# Mutations in a nanobody designed against ribosomal protein uL24

The target was bacterial large ribosomal subunit protein uL24.

Target sequence: MNVKKNDEVMVIAGKDRSTRGRPRRGRVLEVRADSDRIIVDGINTMRRAVRQTQRIRQAGIVESPGPIHVSNVMLVCPNCDAPTRVGHRVRSNGRKVRVCKKCGKDVDE

Starting nanobody, with both chains numbered sequentially: QLQLVESGGGLVQAGGSMRLSCAASRNIIDFSMGWHRQAPGKQRELVAKISYTTTRYADSVKGRFTISRDNTKNTVYLQMNSLKVEDTAVYYCAAIDWFTGESYWGQGTQVTVSS

All structures and binding effects described here were computed rather than measured, and should be read as predictions.

1. S51->Q/F99->G, in CDR2 and CDR3, gave a large predicted loss against the starting design, which remained the baseline. Binder F99 had rested against target M10, S18, T19 and R20, whereas S51 had only grazed target E8 and R25. The variant could not be placed reliably on the target. Removal of the phenyl ring was a plausible cause, although the two mutations were not separated.

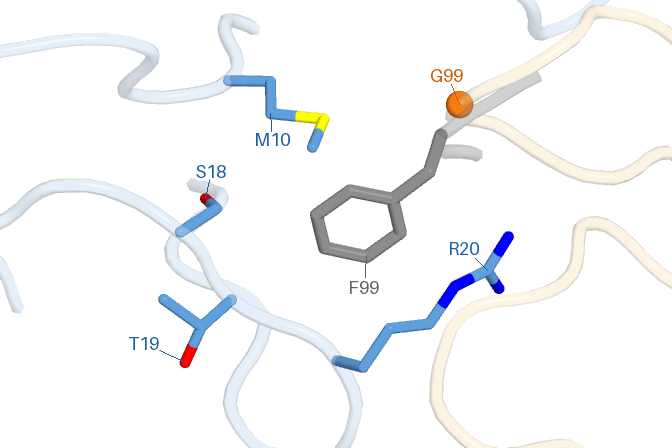
F99->G superimposed on the baseline pose, with the old side chain in gray, the new residue in orange and target M10, S18, T19 and R20 in blue. Only one of the repeated predictions is pictured each time, with dashes for its possible hydrogen bonds; only those that persist from model to model count as bonds in the text.

2. Y52->E/W98->M, in CDR2 and CDR3, produced a far better predicted binder and became the baseline. M98 kept the tryptophan's packing against target P23 and R25 and added a hydrogen bond from its own backbone to R25. E52 brushed target P23, where tyrosine had made no stable contact. Elsewhere, binder I96 and F99 gained packing on target D81 and P23, respectively, and the backbone of binder T100 hydrogen-bonded to target K102. Flexible methionine may have let CDR3 settle closer, though E52 could also have contributed.

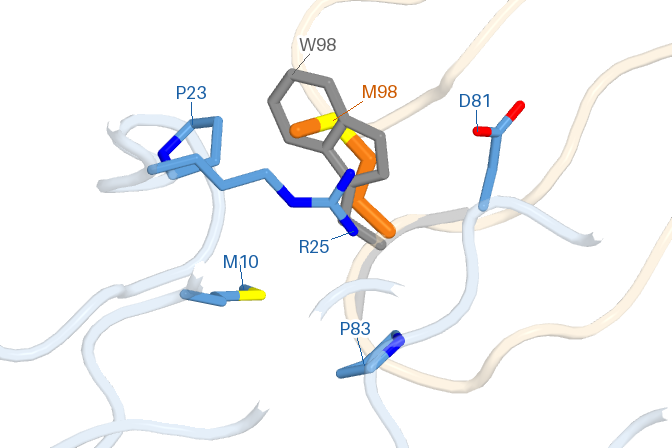
W98->M beside target M10, P23, R25, D81 and P83.

3. F99->Q/T100->D, both in CDR3, was predicted to be strongly deleterious and was discarded. In the baseline, F99 lay against target M10 and the loop from S18 to P23, while T100 bonded through its backbone to target K102. No dependable pose emerged for the variant. Polar glutamine probably could not replace the broad packing surface of the ring.

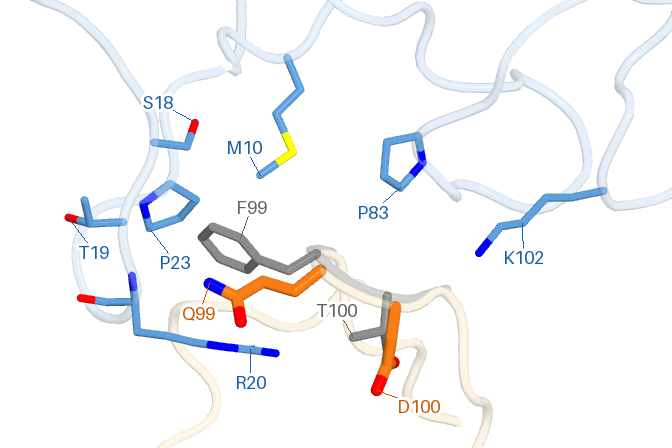
F99->Q/T100->D overlaid on the baseline pose, near target M10, S18 to R20, P23 and K102.

4. T53->G/M98->W, in CDR2 and CDR3, was much less likely to bind, by the model, and was not kept. Glycine removed the hydrogen bond from binder T53 to target E8. W98 packed against target M10, R25 and V76, but lacked methionine's P23 contact and backbone bond to R25. These losses apparently outweighed new contacts, including a salt bridge from binder E52 to target R25.

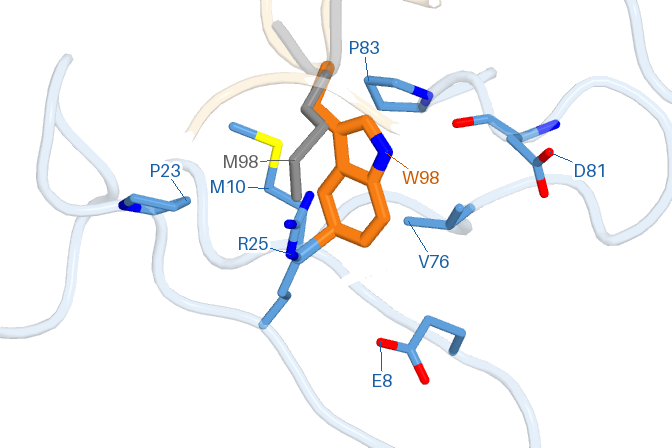
M98->W among target residues including M10, P23, R25 and V76.

5. I96->T/F99->Y, within CDR3, gave a poorer predicted binder, and the baseline stood. T96 still met target D81. Y99 retained all of phenylalanine's packing partners and added a hydrogen bond to the backbone of target T19, while binder S51 gained one to target E8. The contacts did not explain the loss.

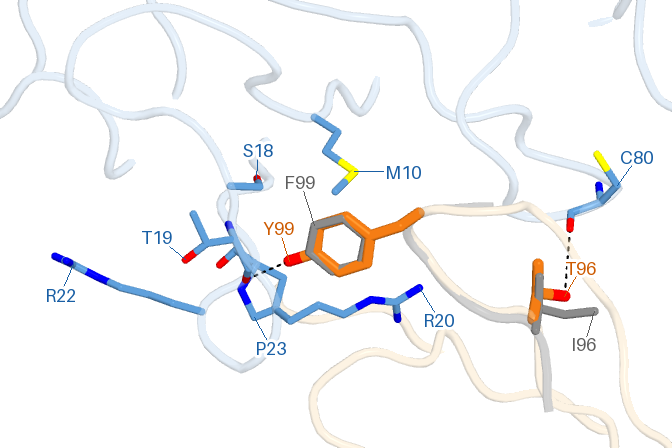
I96->T/F99->Y with target M10, S18 to R20, R22, P23 and C80.

6. T53->N/F99->E, in CDR2 and CDR3, was predicted to be severely damaging and was dropped. T53 had hydrogen-bonded to target E8, and F99 had covered target M10 and the neighboring loop. The model found no convincing arrangement for the variant. Despite the nearby positive charge of target R20, a carboxylate seemed ill suited to a site that included nonpolar M10 and P23.

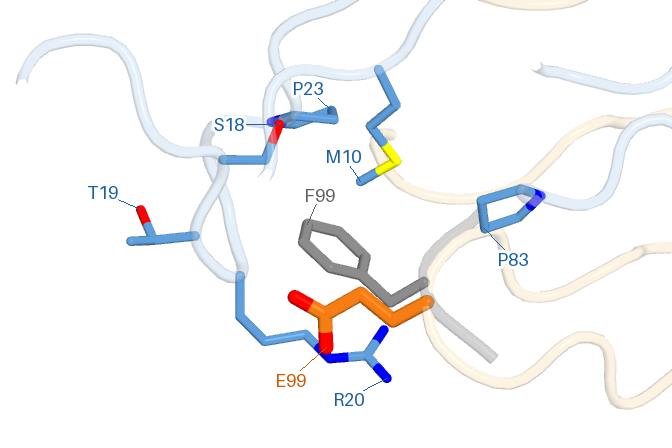
F99->E placed on the baseline pose, with target M10, S18 to R20, P23 and P83.

7. I96->T/M98->H, both in CDR3, brought a predicted loss and left the baseline unchanged. T96 stayed against target D81, and binder S51 gained a hydrogen bond to target E8. H98 preserved packing on target P23 and R25, but a side-chain hydrogen bond to R25 replaced the backbone one. That exchange may have been unfavorable, although the threonine could also have been responsible.

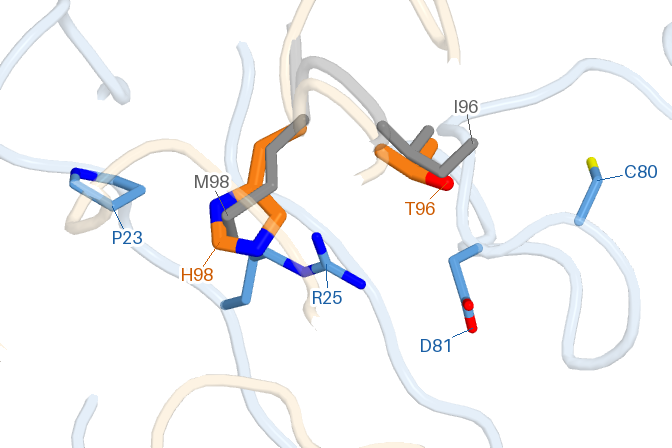
I96->T/M98->H next to target P23, R25, C80 and D81.

8. I96->T/M98->F was predicted to be deleterious and was set aside. F98 contacted target P23 and R25 without the backbone hydrogen bond, and T96 remained on target D81. New contacts from binder I29 to target P23 and binder S51 to target E8 did not appear to compensate. Because rounds 5, 7 and 8 shared I96->T, its effect could not be distinguished from those of its partners.

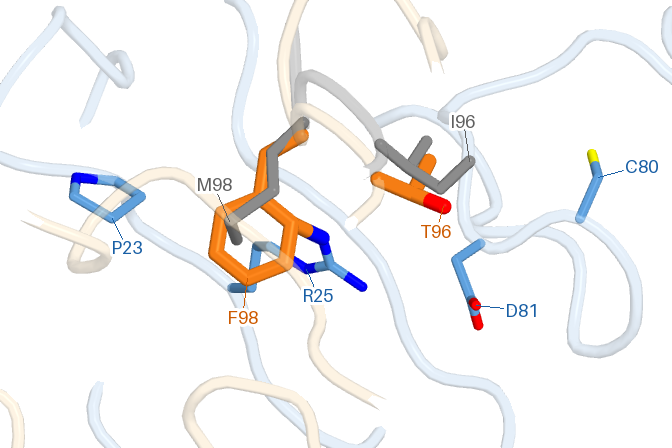
I96->T/M98->F next to target P23, R25, C80 and D81.

9. S32->G/F99->W, in CDR1 and CDR3, yielded a far poorer predicted binder and was not retained. G32 gave up a marginal contact with target D81. W99 kept target M10, S18, T19 and R20 but lost P23. Although binder I29 and S51 gained contacts, the salt bridge from binder D30 to target R20 disappeared, as did I96's packing on target D81 and M98's backbone bond to target R25. The larger indole or the more flexible glycine may have displaced the surrounding loops.

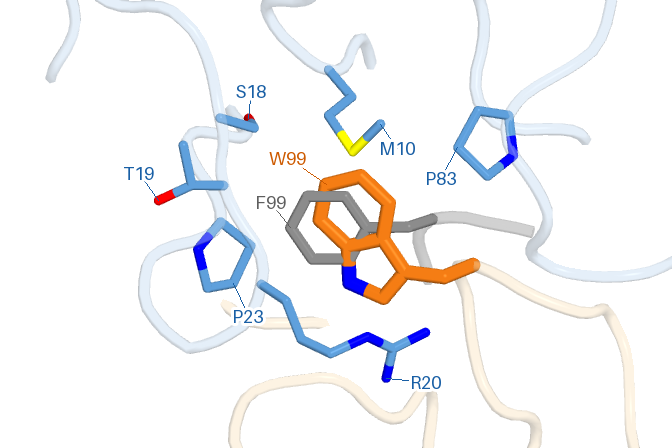
F99->W with target M10, S18 to R20, P23 and P83.

10. T54->I/I96->S, in CDR2 and CDR3, gave a predicted gain, and both mutations joined the baseline. Whereas T54 had scarcely reached target E8, I54 packed against target E8, G26 and R27. S96 maintained contact with target D81, and binder S51 gained a hydrogen bond to target E8. The larger nonpolar side chain at position 54 probably covered the target's strands more fully, though the serine may have shared the credit.

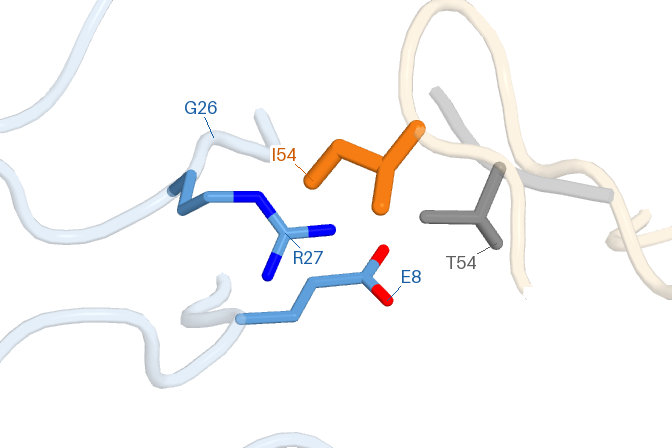
T54->I beside target E8, G26 and R27.

11. I54->V/M98->F was less likely to bind than the new baseline, by the model, and was discarded. Valine, one carbon smaller, held target E8 and R27 but no longer reached G26. F98 kept the packing on target P23 and R25 without the backbone hydrogen bond. Either missing contact could have accounted for the decline.

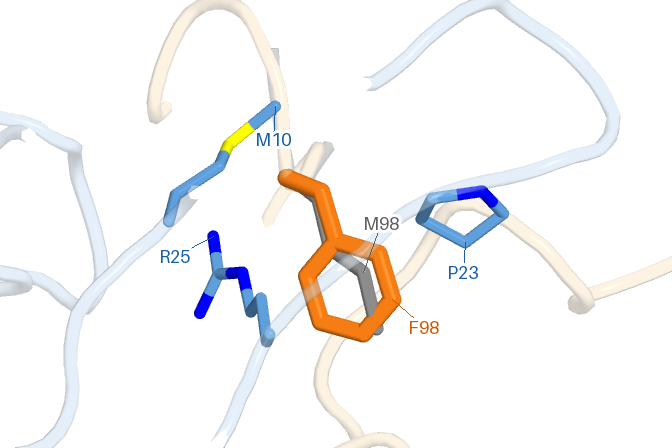
M98->F with target M10, P23 and R25.

12. I54->T/M98->W caused a large predicted loss, so the baseline held. T54 hydrogen-bonded to target E8 in place of isoleucine's broader packing, and binder S51 lost its own bond to that glutamate. W98 lay against target P23 and R25 but lacked the backbone bond. Binder R26 also came close to target R20, a pairing of positive charges that may have added to the cost.

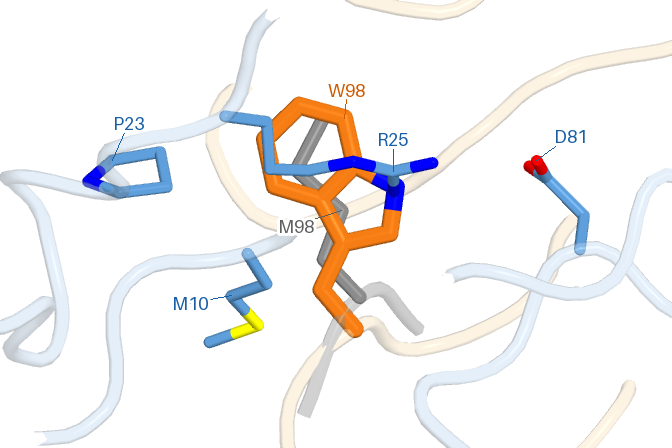
M98->W with target M10, P23, R25 and D81.

13. I29->V/T55->E, in CDR1 and CDR2, was predicted to be roughly neutral and was not carried forward. V29 rested on target G21 as isoleucine had, and E55, like threonine, only skimmed target R27. The added negative charge formed no salt bridge with that arginine, consistent with a peripheral role for position 55.

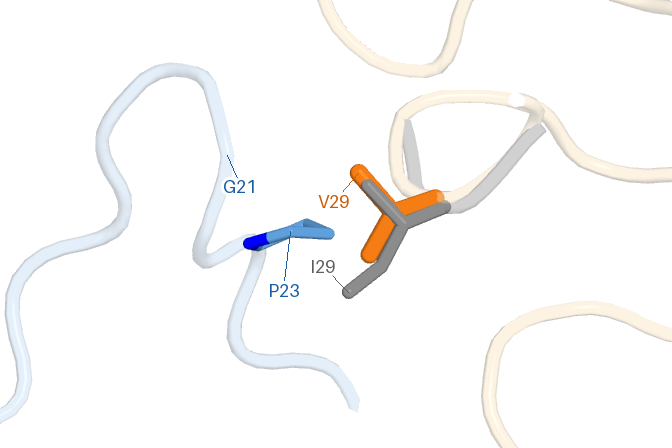
I29->V beside target G21 and P23.

14. I54->E/D97->W, in CDR2 and CDR3, was predicted to be highly damaging and was dropped. I54 had covered target E8, G26 and R27, and D97 had formed a salt bridge with target R20. The variant's placement was too uncertain to assign contacts. Glutamate may have been repelled by target E8, and tryptophan could not supply the charge that paired with R20.

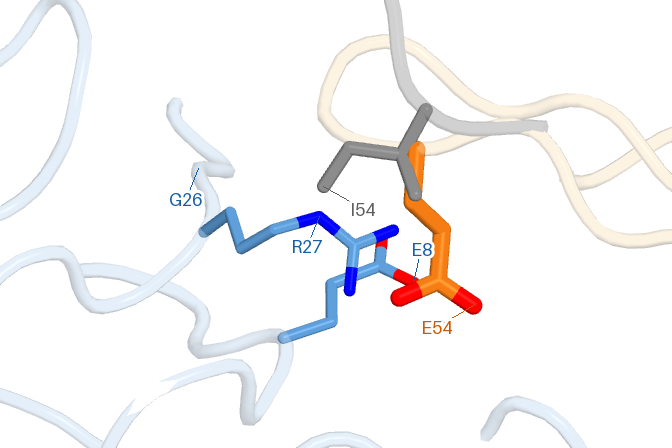
I54->E overlaid on the baseline pose, with target E8, G26 and R27.

15. F99->S/T100->W, both in CDR3, made a much poorer predicted binder and was not kept. F99 had packed broadly over target M10 and the adjacent loop, while T100 had made only glancing contact with target R20 and K102. No reliable complex was obtained. Serine was probably too small for the phenylalanine site, and an aromatic ring one position along did not rescue the design.

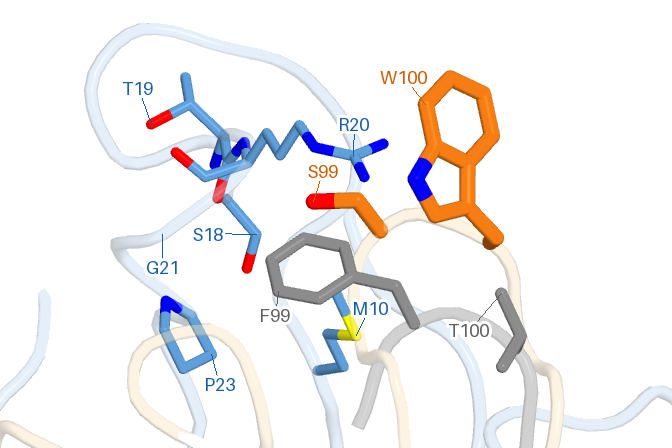
F99->S/T100->W superimposed on the baseline pose, with target M10, S18 to G21 and P23.

16. K49->Y/S51->Y, both in CDR2, was far less likely to bind, by the model, and the baseline stayed. K49 had packed against target D81 and formed a salt bridge with it, and S51 had hydrogen-bonded to target E8. The variant had no well-defined position on the target. Loss of the lysine's charge, crowding by two bulky rings, or both could have been responsible.

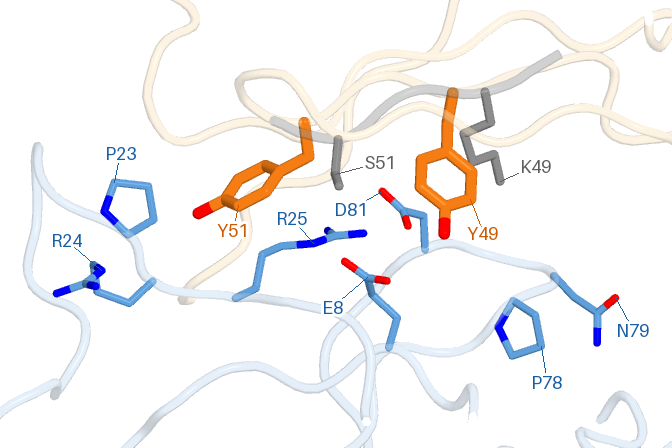
K49->Y/S51->Y placed on the baseline pose, near target E8, P23 to R25, P78, N79 and D81.

17. S96->T/M98->W, within CDR3, was predicted to be strongly deleterious and was set aside. T96 touched target A82 as well as D81, and W98 reached target M10 as well as P23 and R25. However, the backbone bond to target R25 was absent, and binder I54 lost its packing on target G26. The added bulk may have gained local contacts at the expense of the overall fit.

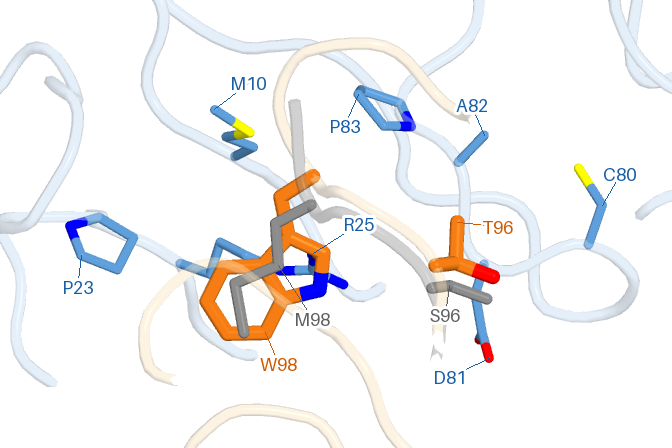
S96->T/M98->W with target M10, P23, R25 and C80 to P83.

18. S32->Y/F99->E, in CDR1 and CDR3, led to a large predicted loss and was discarded. S32 had sat at the fringe of target R25 and D81, and F99 had lain on target M10, S18, T19, R20 and P23. As in round 6, a variant carrying E99 could not be positioned with confidence. This again suggested that a charge was a poor substitute for the ring, though tyrosine might also have crowded the interface.

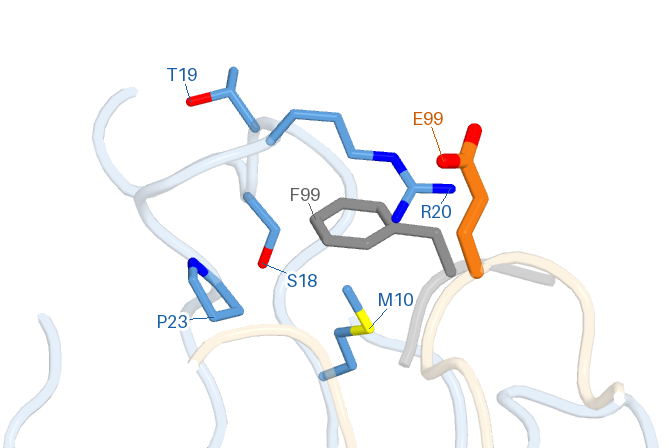
F99->E overlaid on the baseline pose, with target M10, S18 to R20 and P23.

The best design overall came from round 10 and carried Y52->E/T54->I/I96->S/W98->M. It was a far better predicted binder than the starting nanobody, and its interface was modeled with moderate confidence.

Final sequence: QLQLVESGGGLVQAGGSMRLSCAASRNIIDFSMGWHRQAPGKQRELVAKISETITRYADSVKGRFTISRDNTKNTVYLQMNSLKVEDTAVYYCAASDMFTGESYWGQGTQVTVSS

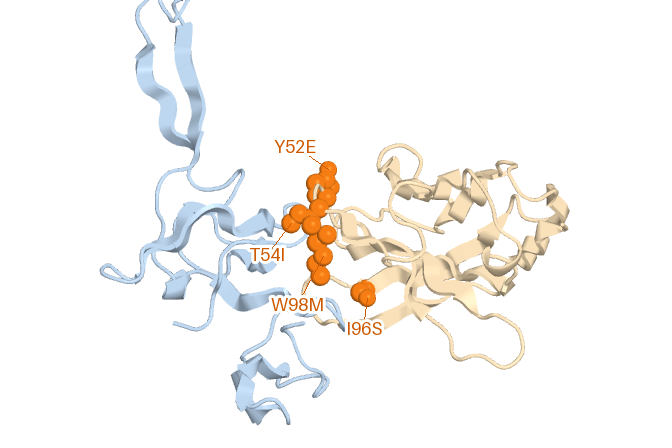
The whole final complex, with the target in pale blue, the binder in pale orange and the side chains that differ from the start as orange spheres.

Because every round paired two mutations, the preferences of individual positions remained inferences. In CDR3, the predictions favored phenylalanine at binder position 99, against target M10 and the loop from S18 to P23. Every variant that replaced it fared worse, the one with tyrosine least so. At position 98 they favored flexible methionine, packed on target P23 and R25 with a backbone hydrogen bond to R25 that was missing with tryptophan, phenylalanine and histidine. In CDR2 they favored isoleucine at position 54, large enough to span target E8, G26 and R27.

Around this packing, the favored design matched the target's charges. Acidic binder D30 and D97 paired with target R20, while basic binder K49 and R56 paired with target D81 and E8, although D30 and R56 were never varied. Small serines at binder positions 51 and 96 met target E8 and D81, and either isoleucine or valine served at position 29. The predictions argued against small, strongly polar or charged residues, or tryptophan, at 99; rings at 98; shorter or acidic side chains at 54; and bulky aromatics at 49, 51 or 97.